The target is a MIP18 family-like domain-containing protein: MIEELSEENVRKILSVVKHPAIDRSLLDLGILKKITVEESRVIITLALPFSGIPKQIEDYLAHSVREPIKNLGYEVEVKTTVMNQEELQKFLAMEKEAWGI

The starting binder is a nanobody, numbered sequentially along its chain: DVQLVESGGGLVQPGGSLRLSCAASGFTFRISGEGWFRQAPGKEREFIGSIFILSGVKFYAVSEKGRFTISRDNSKNTLYLQMNSLRPEDTAVYYCAAETGSYLRDWDYWGQGTLVTVSS

Computed backbone of the complex, before any changes:
Amino acid sequence: MIEELSEENVRKILSVVKHPAIDRSLLDLGILKKITVEESRVIITLALPFSGIPKQIEDYLAHSVREPIKNLGYEVEVKTTVMNQEELQKFLAMEKEAWGI
Amino acid sequence: DVQLVESGGGLVQPGGSLRLSCAASGFTFRISGEGWFRQAPGKEREFIGSIFILSGVKFYAVSEKGRFTISRDNSKNTLYLQMNSLRPEDTAVYYCAAETGSYLRDWDYWGQGTLVTVSS
């Protein structure tokens, strides 16, 4: 029985969620940026590598992190932001590694 | 370079079915996603649906309401569009497209198109 959900537990649960096009997890890509747990509520912040990501893709990513936690009975809010320059460089390096270049 | 060649278009009666194919060749290891579009006479090009090659995750335009199914045979680098319950308003040139990005946003490569005519 899980007694209480922690940020570390949420991160571990979400660590297996992969990007649909890149052979890497959202965590490794830096897309899964921040997790905050407040009583029975979890706030997940996704950082996208640039603005203008198609809505369907943004919604897919939000759904992919929301559902595993929602299925545990928690209220989930997903927020989206755009990567800063440092985060973007780490994302691009990871993406390049995943493509073998 | 990547080349895309559509096939399978033709004349079909209303209510009929048709399967389109899009064979990809060249530097295909660089493409991450593919999609189907169509353009009816006098109209702008319209998105039908798309797929990420790695995951197989698919997205469809809301207007398609389940009549069209996208699939891909990754071993043959071939994208398919199964079209059922065809209507005269489905008459259009159908195009496949591919991208090297990761968000089904920037369509870098396009096929020549294949004509589908739905008429009695």
């Amino acid at each position: 029985m899980i007694e209480e959900l922690s940020e570390e537990n949420v991160r571990k649960i979400l660590s297996v969620v992969k990007h649909p096009a890149i052979d890497r997890s959202l965590l490794d890509l830096g897309i899964l940026k921040k997790i905050t747990v407040e009583e029975s509520r979890v706030i997940i912040t996704l950082a996208l590598p640039f603005s203008g990501i198609p809505k369907q893709i943004e919604d897919y990513l939000a759904h992919s992190v929301r559902e595993p936690i929602k299925n545990l009975g928690y209220e989930v809010e997903v927020k989206t932001t755009v990567m800063n320059q440092e985060e973007l460089q780490k994302f691009l390096a990871m993406e390049k590694e995943a493509w073998g270049i | 370079d990547v080349q895309l060649v559509e096939s399978g278009g033709g004349l079909v009666q209303p209510g009929g079915s048709l399967r389109l194919s899009c064979a990809a060749s060249g530097f295909t290891f660089r493409i991450s996603g593919e999609g189907w579009f169509r353009q009816a006479p006098g109209k702008e090009r319209e998105f039908i649906g798309s797929i990420f090659i790695l995951s197989g995750v698919k997205f469809y335009a809301v207007s398609e309401k389940g009549r069209f199914t996208i699939s891909r045979d990754n071993s043959k680098n071939t994208l398919y569009l199964q079209m059922n319950s065809l209507r005269p308003e489905d008459t259009a040139v159908y195009y496949c497209a591919a991208e090297t990005g990761s968000y089904l946003r920037d369509w870098d490569y396009w096929g020549q198109g294949t004509l589908v005519t739905v008429s009695s």

Every structure and binding outcome below comes from computation, not from experimental measurement.

What does F29→S do to the strength of the complex?

Prediction: It strengthens it. In the binder's CDR1, both phenylalanine and serine only graze target W99, so the local contacts do not explain the gain. Elsewhere, binder Y103 picks up a hydrogen bond to target H19, which suggests an indirect effect. This variant becomes the reference, the best design so far and the base for the next mutation.

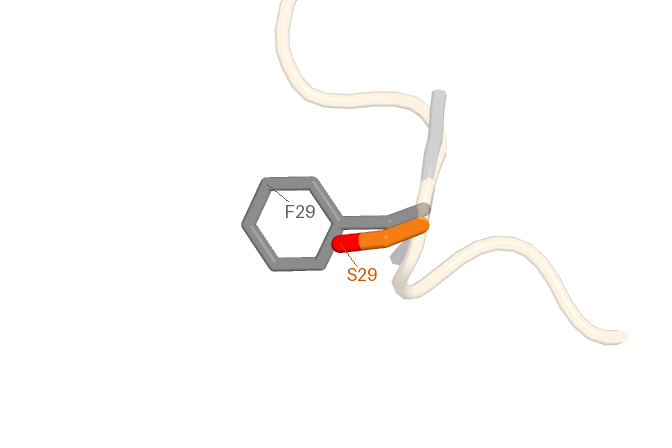
F29→S has no target residue near enough to draw; close-ups show the old side chain in gray, the new one in orange and any target residues in blue. The close-ups each come from a single predicted structure, whose polar contacts are dashed; the text counts only contacts that most of the models share.

Which direction does binding move with L104→H?

Prediction: Nowhere; it stays about flat. Leucine at this CDR3 position rests against target I57, and histidine does the same. The contact seems to accept a polar ring in place of an aliphatic side chain without gaining from it. The reference keeps L104.

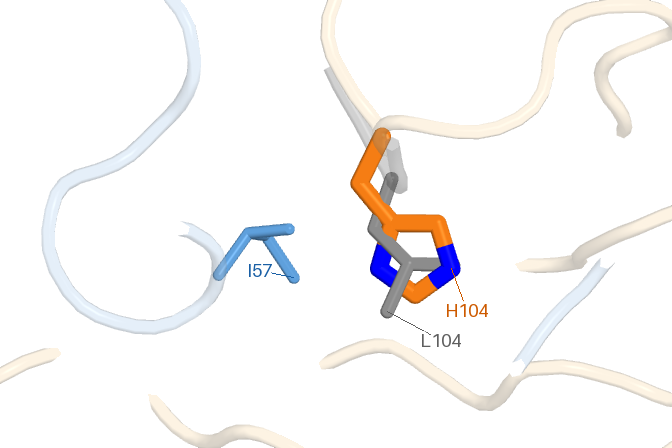
L104→H is shown beside target I57.

Does L54→K compromise recognition of the target?

Prediction: Yes, severely. L54 in CDR2 lies along the target loop residues A21, I22 and D23. Lysine leaves that stretch for target W99, and the backbone-to-backbone hydrogen bond between binder S55 and target P20 disappears. A flexible, charged side chain probably seats CDR2 less well on this loop, and L54 stays.

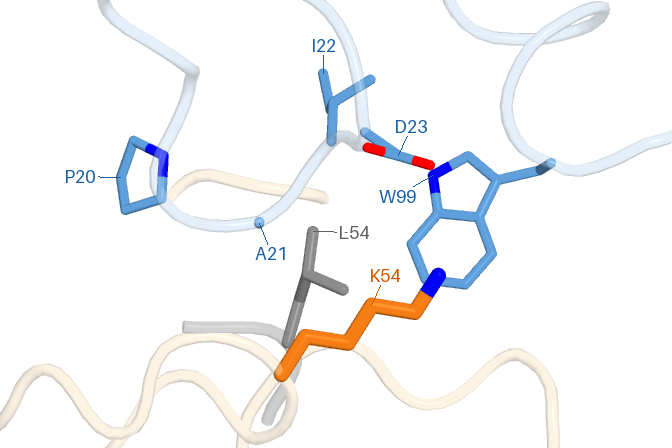
L54→K is shown with target P20, A21, I22, D23 and W99.

Claim: the S32→L variant is a better binder than the reference. Agree or disagree?

Prediction: Agree, it is expected to bind better. Serine in CDR1 touches only target W99, whereas leucine reaches both A98 and W99, a nonpolar patch on a helix. Binder S29, R30 and T100 all gain hydrogen bonds to W99, although Y103 loses its hold on target H19. The larger hydrophobic side chain may help settle the surrounding loops against the tryptophan. The mutation joins F29→S in the reference.

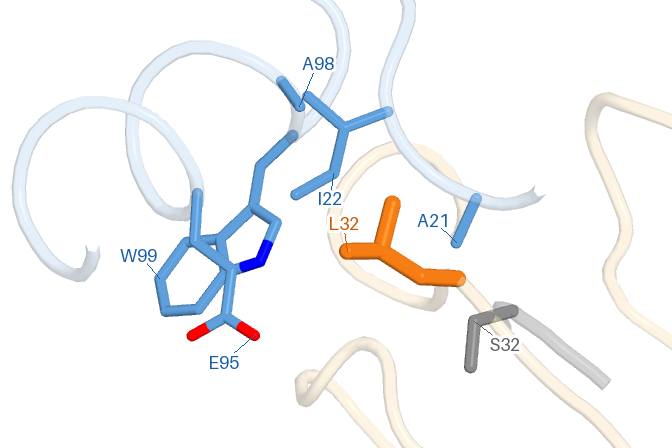
S32→L is shown among target A21, I22, E95, A98 and W99.

Does L104→G strengthen the nanobody's binding to the target?

Prediction: No, modelled binding gets weaker. Without a side chain, this CDR3 position gives up its packing against target I57 and only brushes that residue and P54. Binder R30 and T100 also lose contacts with target W99, as does S102 with target E95. Since histidine is tolerated, the position seems to need some bulk more than leucine in particular. L104 is retained.

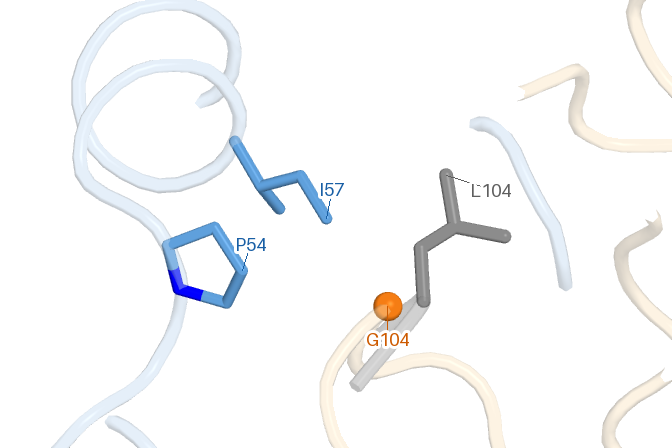
L104→G is shown next to target P54 and I57.

Would L54→R tighten or loosen the grip on the target?

Prediction: Loosen it. Arginine in CDR2 stays against target I22 and D23 and hydrogen bonds to the backbone of H19 and I22, but it drops the A21 contact and brings a positive charge near target K18. As with lysine, the backbone pairing of binder S55 with target P20 is lost. Both results suggest that this loop prefers a compact hydrophobic partner to a long basic one. The reference is unchanged.

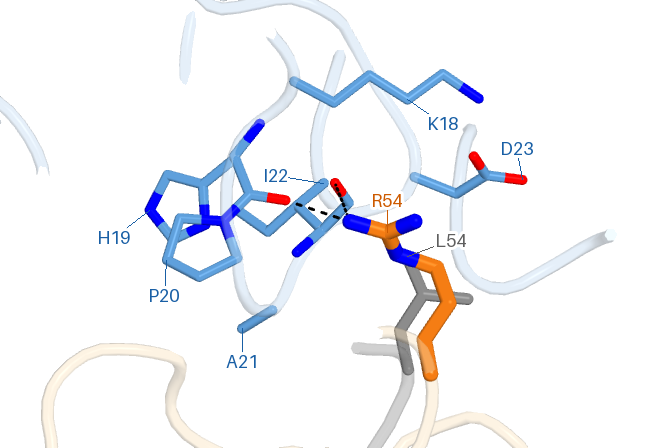
L54→R is shown along the target stretch from K18 to D23.

What does R105→I do to the strength of the complex?

Prediction: It weakens it. R105 in CDR3 hydrogen bonds to the backbone of target S51 and leans on P54. Isoleucine trades that bond for nonpolar contact with target F50, I53 and P54, and binder Y103 regains its bond to target H19. The added packing apparently cannot make up for arginine's reach and polar tip, so R105 stays.

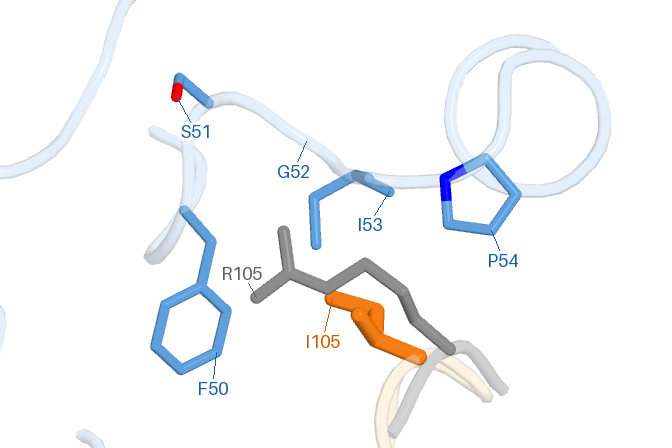
R105→I is shown with target residues F50 through P54.

Which direction does binding move with R105→Y?

Prediction: Sharply downward. The variant cannot be placed reliably on the target, so there are no new contacts to compare with those arginine makes to target S51 and P54. A rigid aromatic ring may fit poorly at this CDR3 position, but that is conjecture. The mutation is dropped.

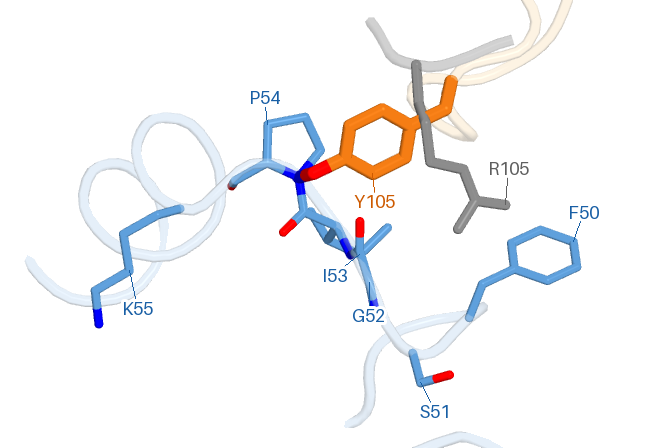
R105→Y is shown with target residues F50 through K55.

Does F59→I compromise recognition of the target?

Prediction: Yes, by a wide margin. F59 in CDR2 spans Q56, I57 and Y60 on a target helix. Isoleucine keeps the first two but misses target Y60. Binder S55 also loses its backbone pairing with target P20, and R30 and L32 lose contacts with target W99. The broad ring, suited to meeting another aromatic, probably steadies more than its own patch. The reference keeps F59.

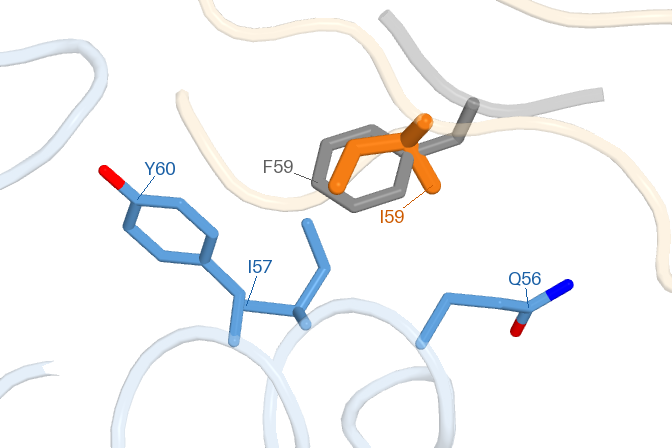
F59→I is shown against target Q56, I57 and Y60.

Claim: the F52→V variant is a better binder than the reference. Agree or disagree?

Prediction: Disagree; it is expected to bind far worse. F52 in CDR2 bridges two parts of the target, the loop at P20 and A21 and the helix at I57. With valine, no dependable arrangement of the complex emerges. Valine is also hydrophobic, but it is plausibly too short to span that gap. F52 remains.

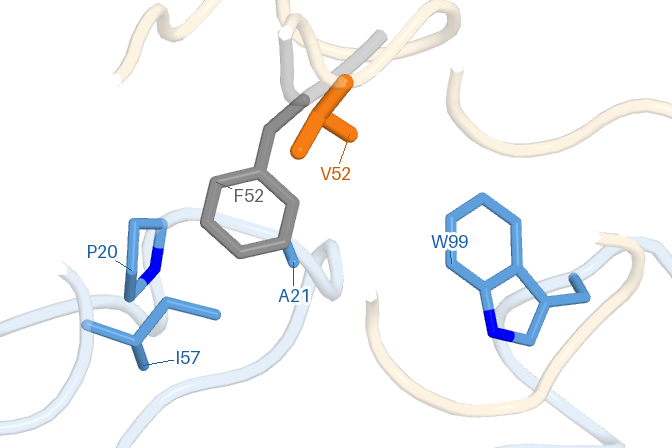
F52→V is shown with target P20, A21, I57 and W99.

Does R105→L strengthen the nanobody's binding to the target?

Prediction: No, computed binding gets much weaker. Leucine touches target G52, I53 and P54 but cannot make arginine's side-chain hydrogen bond to the S51 backbone. Farther off, binder S29 and R30 lose their bonds to target W99. Isoleucine, tyrosine and leucine all fall short, suggesting that this CDR3 site favors a long, charged side chain over a more hydrophobic one. The reference keeps R105.

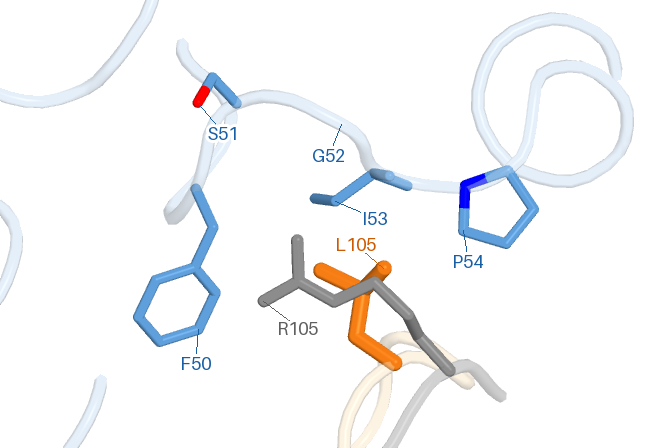
R105→L is shown beside target residues F50 through P54.

Would S55→D tighten or loosen the grip on the target?

Prediction: Loosen it, and greatly. S55 in CDR2 sits against target P20 and hydrogen bonds to its backbone through both main chain and hydroxyl. The aspartate variant yields no trustworthy binding geometry. A likely reason is that a carboxylate cannot donate the hydroxyl's hydrogen bond and would put negative charge beside a carbonyl oxygen. S55 stays.

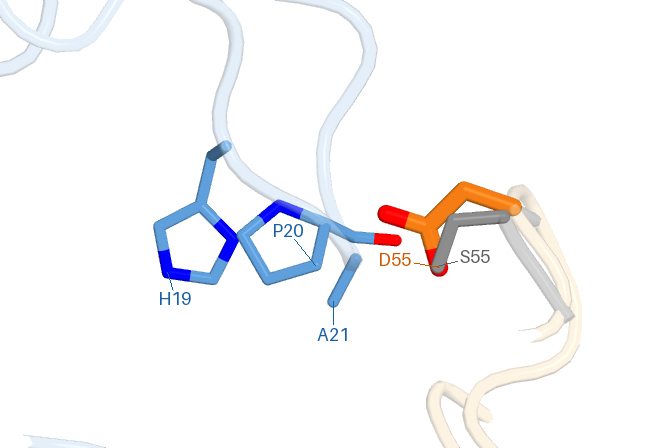
S55→D is shown with target H19, P20 and A21, the variant laid onto the earlier design's pose.

Does Y103→F compromise recognition of the target?

Prediction: No, recognition improves. In the reference, this CDR3 tyrosine contacts target F50 and I53. Phenylalanine keeps I53 and settles among target H19, I31, P49, I57, L61 and F91. Removing the hydroxyl probably lets the ring enter this largely hydrophobic pocket without burying a polar group. Binder F52 and S102 also gain contacts with target H19, while L104 takes over from R105 against target P54. The mutation enters the reference alongside F29→S/S32→L.

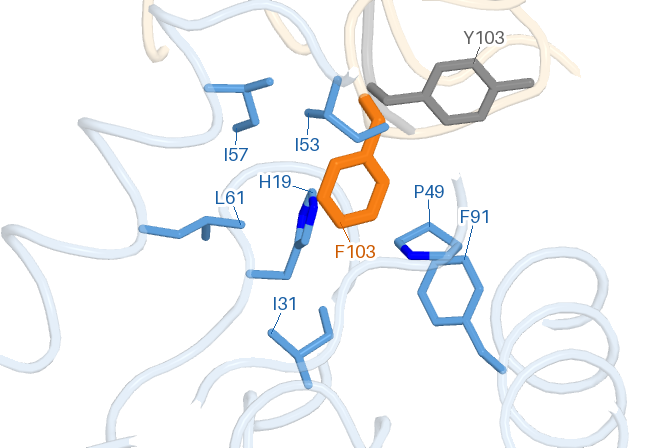
Y103→F is shown among target H19, I31, P49, I53, I57, L61 and F91.

Claim: the L32→M variant is a better binder than the reference. Agree or disagree?

Prediction: Disagree; it is about equal. Methionine in CDR1 keeps leucine's contacts with target A98 and W99 and extends to A21, I22 and E95. Meanwhile, binder F52 and F103 lose touch with target H19, and V57 with target P20, so gains and losses may cancel. Either hydrophobic side chain seems to serve, and the reference keeps L32.

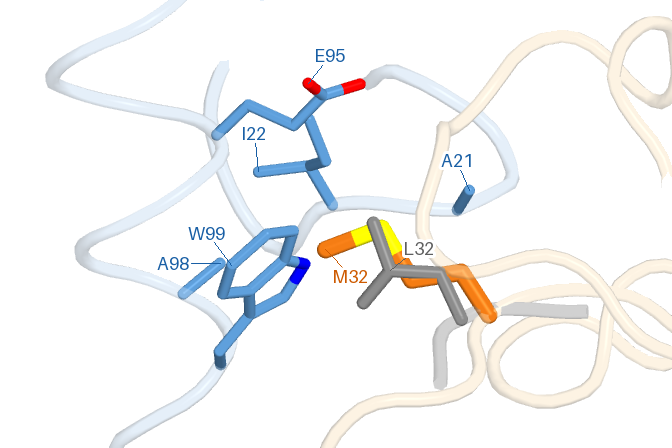
L32→M is shown with target A21, I22, E95, A98 and W99.

Does G101→E strengthen the nanobody's binding to the target?

Prediction: No, modelled binding gets far weaker. G101 in CDR3 just skims target E95, and glutamate finds no stable partner on the target. Binder L32 slips off target A98, F52 off target H19, and T100 loses its hydrogen bond to target W99. Repulsion from E95 could contribute, as could adding a side chain where the loop relies on glycine. The mutation is not kept.

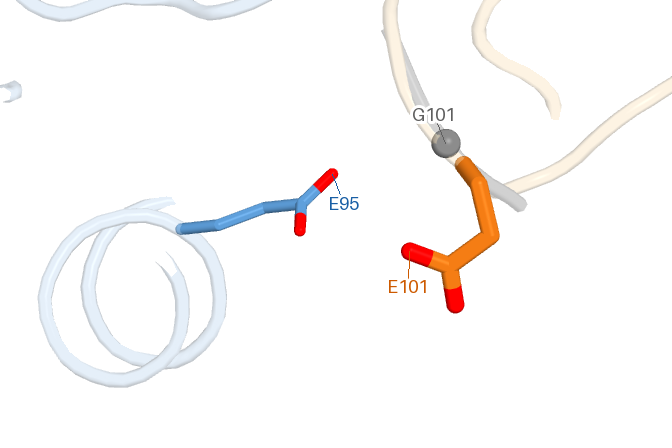
G101→E is shown near target E95.

Would G101→Y tighten or loosen the grip on the target?

Prediction: Loosen it considerably. Tyrosine makes more contact than glycine, lying against target E95 and W99, yet the binder's framework residue Y60 loses its backbone hydrogen bond to target Q56. Together with the previous round, this argues against charge as the whole explanation. CDR3 probably needs glycine's small size or backbone freedom here, and G101 stays.

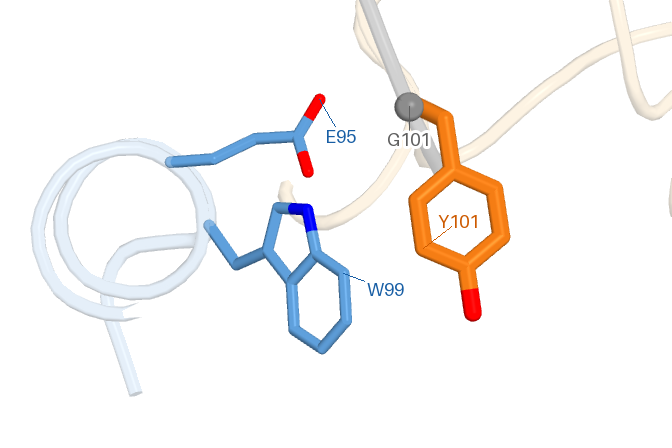
G101→Y is shown with target E95 and W99.

What does T100→N do to the strength of the complex?

Prediction: Nothing notable. Threonine and asparagine at this CDR3 position both rest against target W99 and hydrogen bond to it through their own backbone. A main-chain bond needs no particular side chain, which may be why the exchange matters so little. The reference keeps T100.

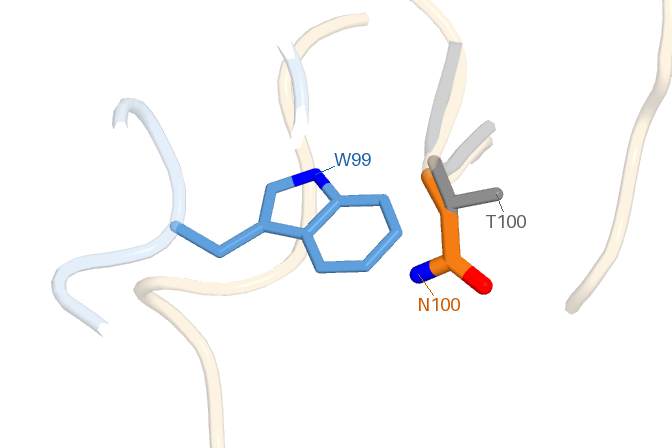
T100→N is shown beside target W99.

Which design comes out best overall?

It is F29→S/S32→L/Y103→F, which has a confidently modelled interface and is predicted to bind far better than the starting nanobody: DVQLVESGGGLVQPGGSLRLSCAASGFTSRILGEGWFRQAPGKEREFIGSIFILSGVKFYAVSEKGRFTISRDNSKNTLYLQMNSLRPEDTAVYYCAAETGSFLRDWDYWGQGTLVTVSS

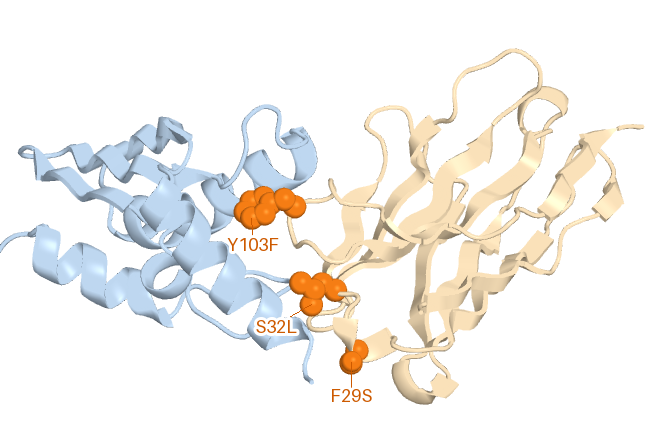
The whole final complex is shown with the target in pale blue, the binder in pale orange and the side chains that differ from the start as orange spheres.

What does this target want from a binder?

The predictions favor nonpolar side chains at two sites. At binder position 103, phenylalanine suits the pocket around target I31, I57, L61 and F91 better than tyrosine does. At position 32, leucine or methionine covers target A98 and W99, and in the best design binder S29, R30 and T100 add hydrogen bonds to that tryptophan. Serine is preferred to phenylalanine at 29, while 100 accepts threonine or asparagine.

In CDR2, they favor the starting residues: aromatic F52 between target P20 and I57, aromatic F59 reaching target Y60, hydrophobic L54 along target A21 to D23, and small S55 bonded to the target P20 backbone. In CDR3, they favor glycine at 101, the bulk of leucine or histidine at 104, and arginine at 105. That arginine's role is less certain, since in the best design it lies against target F50 without the earlier bond to S51.

The predictions argue against smaller aliphatic residues at binder positions 52 and 59, positive charge at 54, aspartate at 55, large side chains at 101, glycine at 104, and hydrophobic or aromatic replacements at 105. An added local contact is not enough on this target, because several variants that gain one also lose contacts elsewhere and are expected to bind worse.